Student: The target is the J domain of the DnaJ protein P58IPK homolog from Arabidopsis thaliana.

Its sequence is: DWYKILGISRTASISEIKKAYKKLALQWHPDKNVGNREEAENKFREIAAAYEILGDDDKRARFDRGE

The starting design, a 94-residue minibinder, is: SEEEIQQRLLGELLEILQILHRKARNGEISVREIAESLNFVRGAFITSDEFDGLSEEDRAALREDLRRAQANVRNVRLFIRVLERAMRLVRMLL

In silico complex, binder last:
Amino acid sequence: DWYKILGISRTASISEIKKAYKKLALQWHPDKNVGNREEAENKFREIAAAYEILGDDDKRARFDRGE
Amino acid sequence: SEEEIQQRLLGELLEILQILHRKARNGEISVREIAESLNFVRGAFITSDEFDGLSEEDRAALREDLRRAQANVRNVRLFIRVLERAMRLVRMLL
């Protein structure tokens, strides 16, 4: 569930999605998490994957419909 | 406050950009990491119209640098140019 990955509501605005992505991507960036790099890389990629879908209107609509 | 939170996020972004810049200059960055880093910069700067302080001109310039770098991720110099512009823009906001 991409909304859960970004910690936002399914009704979130595009602005809220972008803000959540920026906050989480900065928090989990691998170069800021050297002591737990493997975990951070996994979270960072999940966050990026969620944003690829939810940050695009067409992809978001398809995701919401296919659930 | 909201201004303090934004300043903190900008500082964190600058630190990450500086680390990536050093790795790229030293040849210590893979093509995969370059591609991932370009997407990160695009997400942080281009896809957010609410990122405070960036003019349309600044966004357009970074967008063009990103386009060229993403079209040729093996060209580290294009990636470095993206990082240098991004760092300059963040410093302007701090």

What site does it cover?

Tutor: A mostly helical surface, where the target's A25, L26, F44 and loop residue H29 lie among charged residues such as K18, K22, D31, K32 and R45. All structures and effects on binding here are computed estimates, not measurements.

Student: The first candidate is E15L/F40W. Binder E15, on helix 1, forms a salt bridge with target K32, while F40, on helix 2, rests against target A25, L26, H29 and F44. What happens?

Tutor: It comes out far behind the start in the prediction, with no reliable placement on the target. The lost charge, the bulkier ring or both could be responsible.

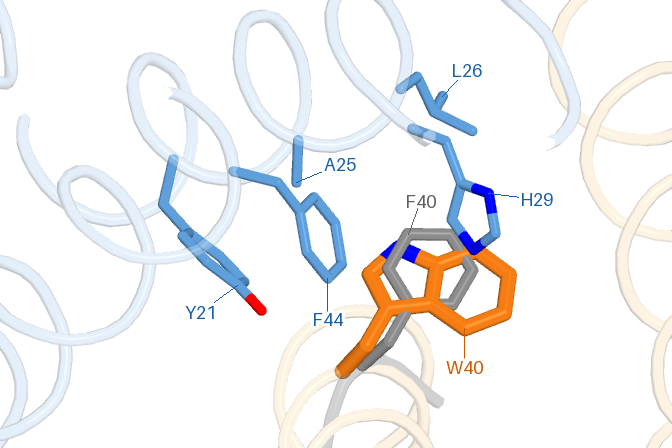
F40W is shown with the old side chain gray, the new one orange, and target Y21, A25, L26, H29 and F44 blue. Dashes in these pictures mark polar contacts in a single prediction; the text follows the consensus of the predictions, so the two can differ.

Student: What about F40L alone, at that same patch?

Tutor: Predicted affinity is far lower. Leucine keeps only the contact with target L26, so it probably lacks the reach and flat face needed to cover the patch.

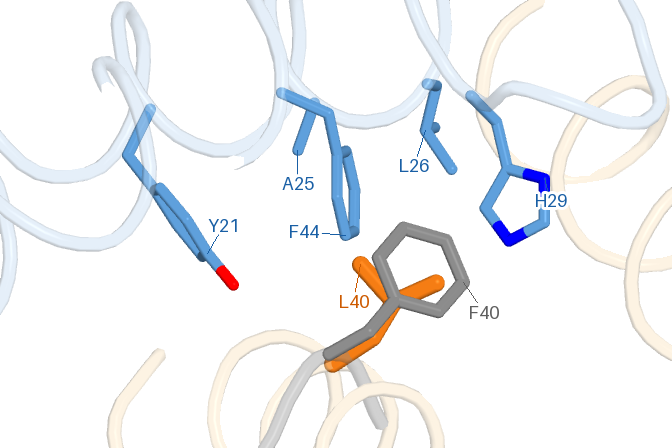
F40L is shown with target Y21, A25, L26, H29 and F44.

Student: And L9M? That helix 1 leucine leans on target L26.

Tutor: It is predicted to improve binding and becomes the running best. Methionine retains target L26 and adds K22, perhaps because its longer, flexible chain reaches the lysine's hydrocarbon stem.

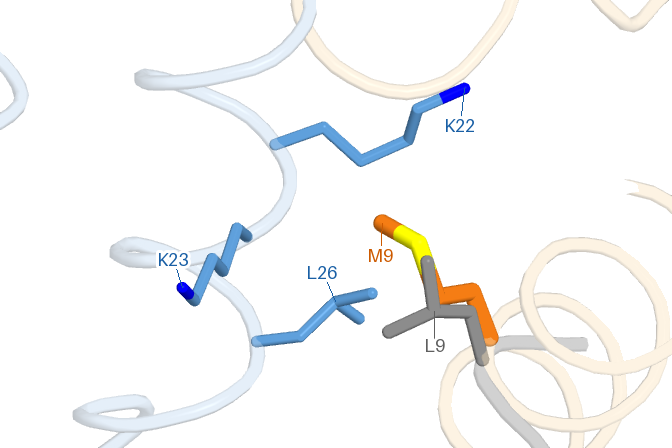
L9M appears beside target K22, K23 and L26.

Student: On that background, E2Q/R32K? Binder E2, on helix 1, grazes target K19, and R32, on helix 2, sits near the similarly charged target R45.

Tutor: This comes out behind in the prediction. Q2 still grazes target K19, and the new lysine has no stable partner. Losing a weak attraction to K19 might matter, but neither edit is isolated.

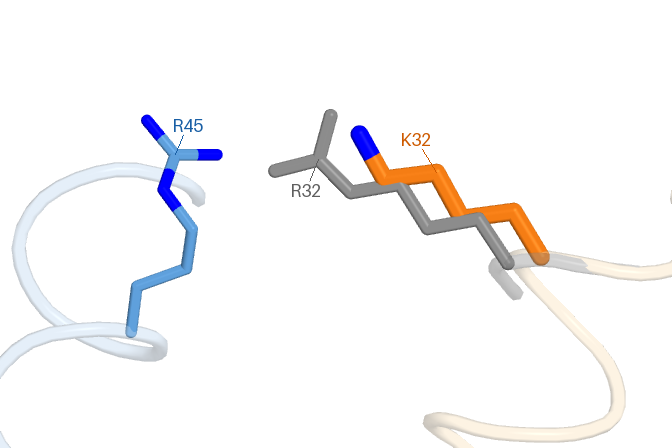
R32K appears with target R45.

Student: How about T47D/G53T? Binder T47, on helix 2, lies against target K18, makes a backbone hydrogen bond to it, and also hydrogen-bonds to target Y51. G53, on helix 3, has no lasting target contact.

Tutor: Predicted affinity is much higher, and both edits join L9M in the running best. D47 touches target K18 and hydrogen-bonds to Y51, while T53 stays off the interface. A negative charge may suit the nearby lysine, or replacing glycine may steady the helix; the credit cannot be divided.

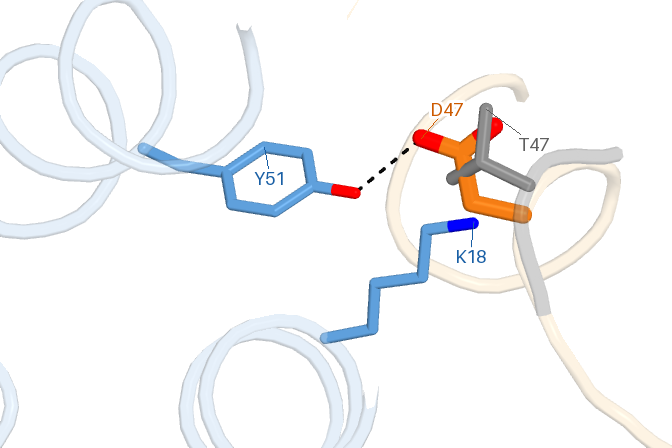
T47D is drawn with target K18 and Y51.

Student: What of R32E/E33H? These helix 2 residues sit near like charges, target R45 and D31 respectively.

Tutor: Predicted binding is essentially unchanged, so neither edit is kept. Neither new residue finds a steady partner, although binder E36 gains contact with target F44. Those apparent repulsions may cost little.

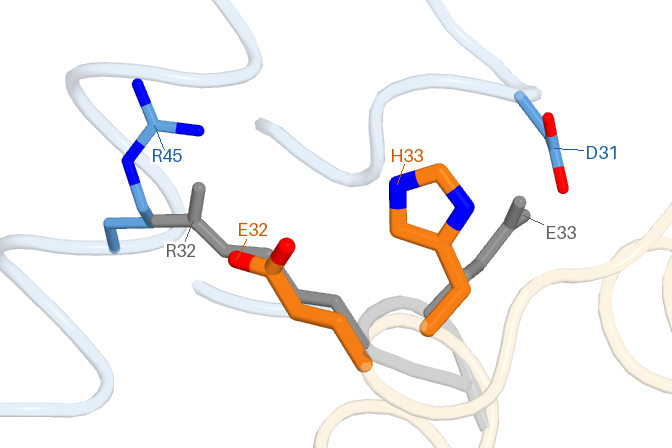
R32E/E33H is drawn with target D31 and R45.

Student: And A44V/D47R? Binder A44, on helix 2, brushes target Y21 and K22, while D47 meets target K18 and Y51.

Tutor: The pair is predicted to impair binding. V44 brushes only Y21. R47 leaves K18, lies against Y51 with backbone-mediated hydrogen bonds, and forms a salt bridge with target E52. Binder L20 also gains target H29, and binder D49 pairs with K18. These added contacts do not explain the setback.

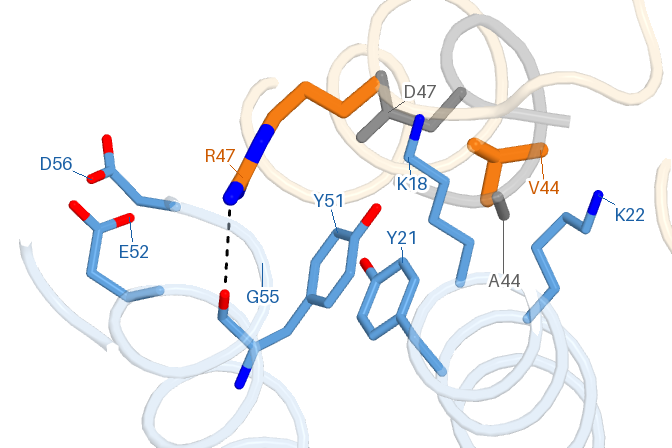
A44V/D47R is shown with target K18, Y21, K22, Y51 and E52.

Student: What does D47V do alone, given that aspartate's contacts with target K18 and Y51?

Tutor: It falls behind the running best in the prediction. Valine still touches K18, but its side chain cannot hydrogen-bond to Y51, suggesting that a polar group is useful here.

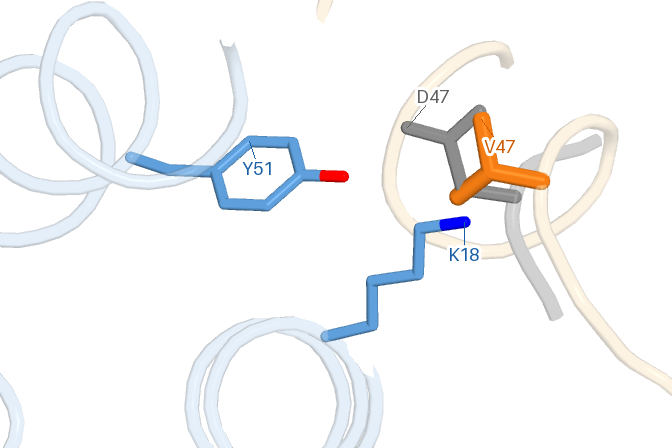
D47V appears beside target K18 and Y51.

Student: Binder L13, on helix 1, contacts target L26. How does L13F fare?

Tutor: About level in the prediction, so leucine stays. F13 touches target L26, but binder I16 loses its own contact there. The larger ring may simply trade one contact for another.

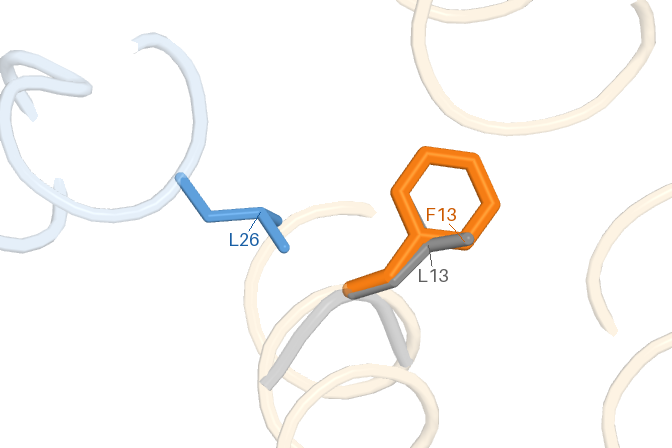
L13F is shown beside target L26.

Student: Consider R32L/D47Q, replacing the arginine near target R45 and the aspartate against target K18 and Y51.

Tutor: Predicted affinity hardly moves, and the running best stands. L32 skims R45, while Q47 rests on Y51 and hydrogen-bonds to it. That bond may matter more than negative charge, though the accompanying edit clouds the comparison.

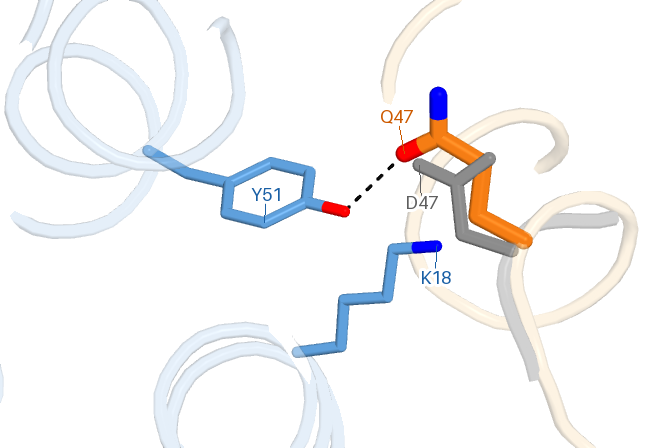
D47Q is drawn with target K18 and Y51.

Student: And E12D, where the helix 1 glutamate only grazes target L26?

Tutor: The prediction is much the same, so E12 stays. D12 forms a salt bridge with target K32, but an exposed ion pair may scarcely repay the cost of displacing water.

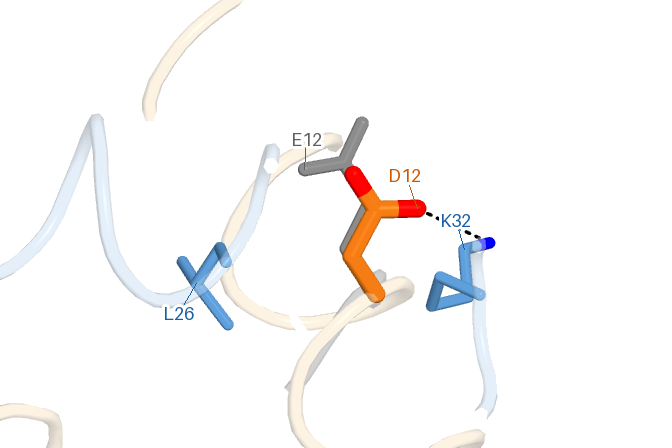
E12D appears with target L26 and K32.

Student: What about F40N, replacing the ring against target A25, L26, H29 and F44?

Tutor: It is predicted to impair binding severely, and no dependable bound arrangement emerges. Asparagine is probably too small and polar for this largely nonpolar patch.

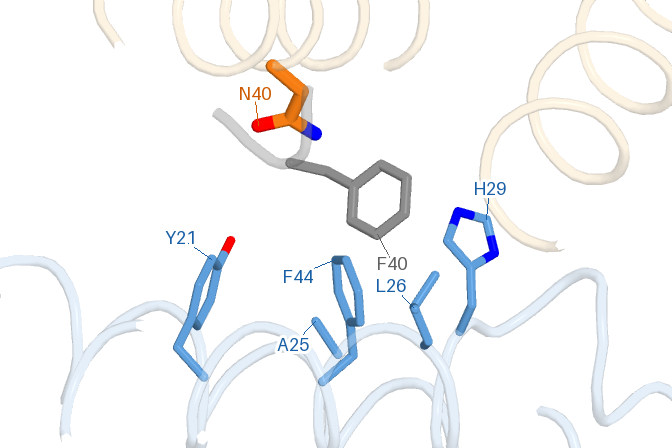
F40N is shown with target Y21, A25, L26, H29 and F44.

Student: L13I/F40K changes that same ring, plus a leucine touching target L26. What follows?

Tutor: Much lower predicted affinity, with the binder's position uncertain. Burying a charge where phenylalanine sat is a plausible cause, although L13I could contribute.

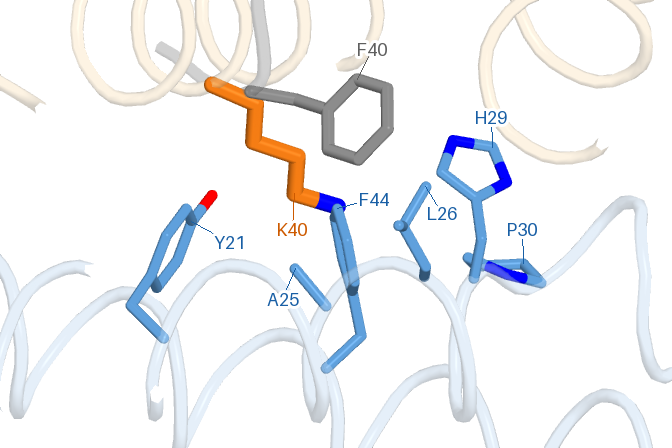
F40K is laid onto the earlier design's pose, with target Y21, A25, L26, H29, P30 and F44.

Student: And I19Y/F40W? Binder I19, on helix 1, touches target D31, and F40 covers its usual patch.

Tutor: This candidate comes out far behind in the prediction. Y19 still touches D31, while W40 keeps target H29 and F44 but loses A25 and L26. Binder I16 also loses L26, and binder E12 replaces E15 as the partner of target K32. Tryptophan may be bulky enough to shift the interface, though neither candidate containing it tests it alone.

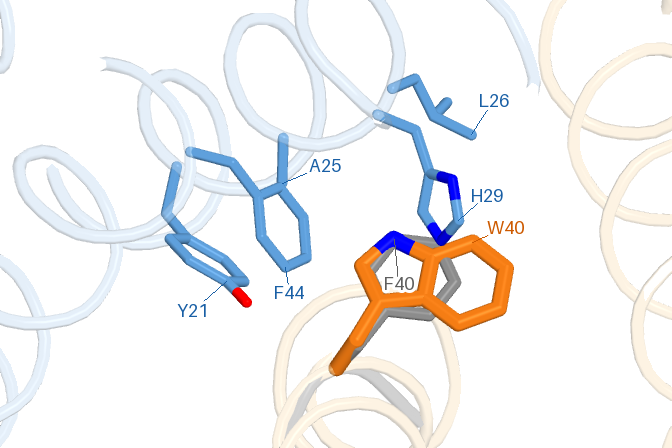
F40W is drawn with target Y21, A25, L26, H29 and F44.

Student: Binder D49, on helix 3, has a salt bridge with target K19. What does D49A do?

Tutor: Predicted binding stays about even, and the edit is not kept. Alanine makes no lasting target contact, so the bridge seems dispensable.

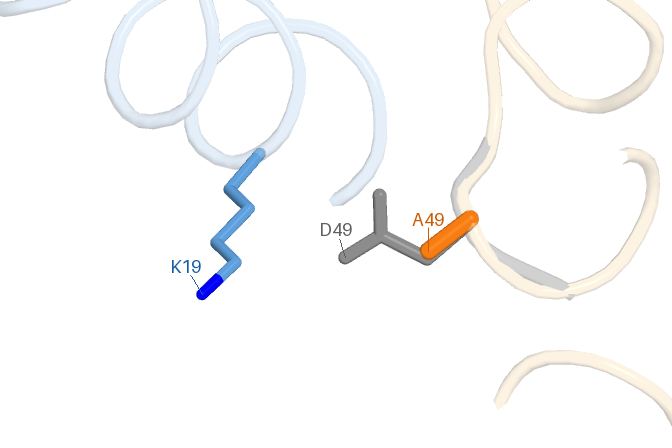
D49A appears beside target K19.

Student: And E15N, at the glutamate paired with target K32?

Tutor: There is no appreciable change in predicted affinity, and E15 stays. Asparagine loses the bridge without finding another partner. That suggests tryptophan is the main problem in E15L/F40W, although leucine need not behave like asparagine.

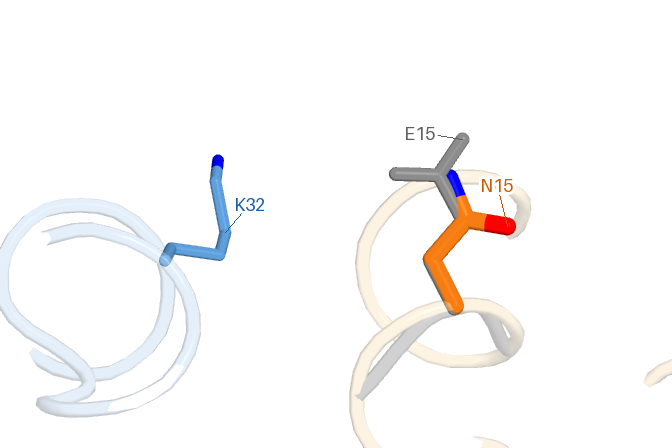
E15N is shown with target K32.

Student: How about E12M, at the glutamate that brushes target L26?

Tutor: It roughly ties with the running best in the prediction and is not adopted. Methionine makes fuller contact with L26, perhaps adding little because binder M9, L13 and I16 already surround that residue.

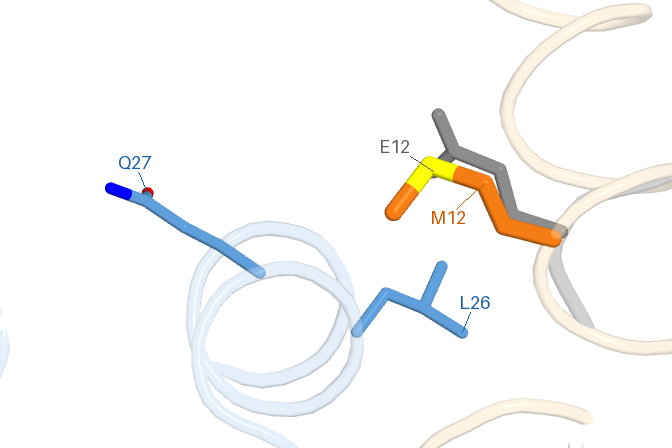
E12M is drawn with target L26 and Q27.

Student: Which design is best overall?

Tutor: The one carrying L9M/T47D/G53T, which comes out far ahead of the start in the prediction and has a confidently modelled interface.

Its sequence is: SEEEIQQRMLGELLEILQILHRKARNGEISVREIAESLNFVRGAFIDSDEFDTLSEEDRAALREDLRRAQANVRNVRLFIRVLERAMRLVRMLL

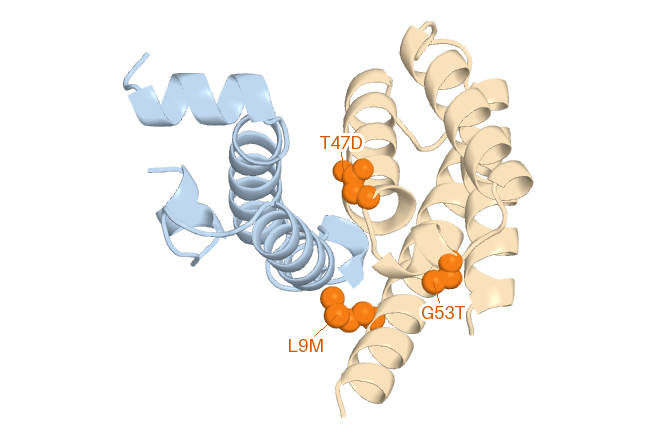
The whole final complex shows the target pale blue and the binder pale orange, with the side chains of L9M/T47D/G53T as orange spheres.

Student: So what does this target want from a binder?

Tutor: Above all, the predictions favor phenylalanine at binder position 40, spanning target A25, L26, H29 and F44. They also favor nonpolar helix 1 residues around target L26: L13, I16 and M9, which reaches target K22 and K23 in the final design. At binder position 47 they favor a polar side chain that hydrogen-bonds to target Y51, with aspartate or possibly glutamine serving alongside T53. The original threonine makes that bond too, so it cannot alone explain the gain.

Salt bridges surround this core, but those made by binder positions 12, 15 and 49 individually change predicted affinity little. The predictions argue against valine at 47, the pairs A44V/D47R and E2Q/R32K, and most strongly a smaller, larger, polar or charged replacement for F40.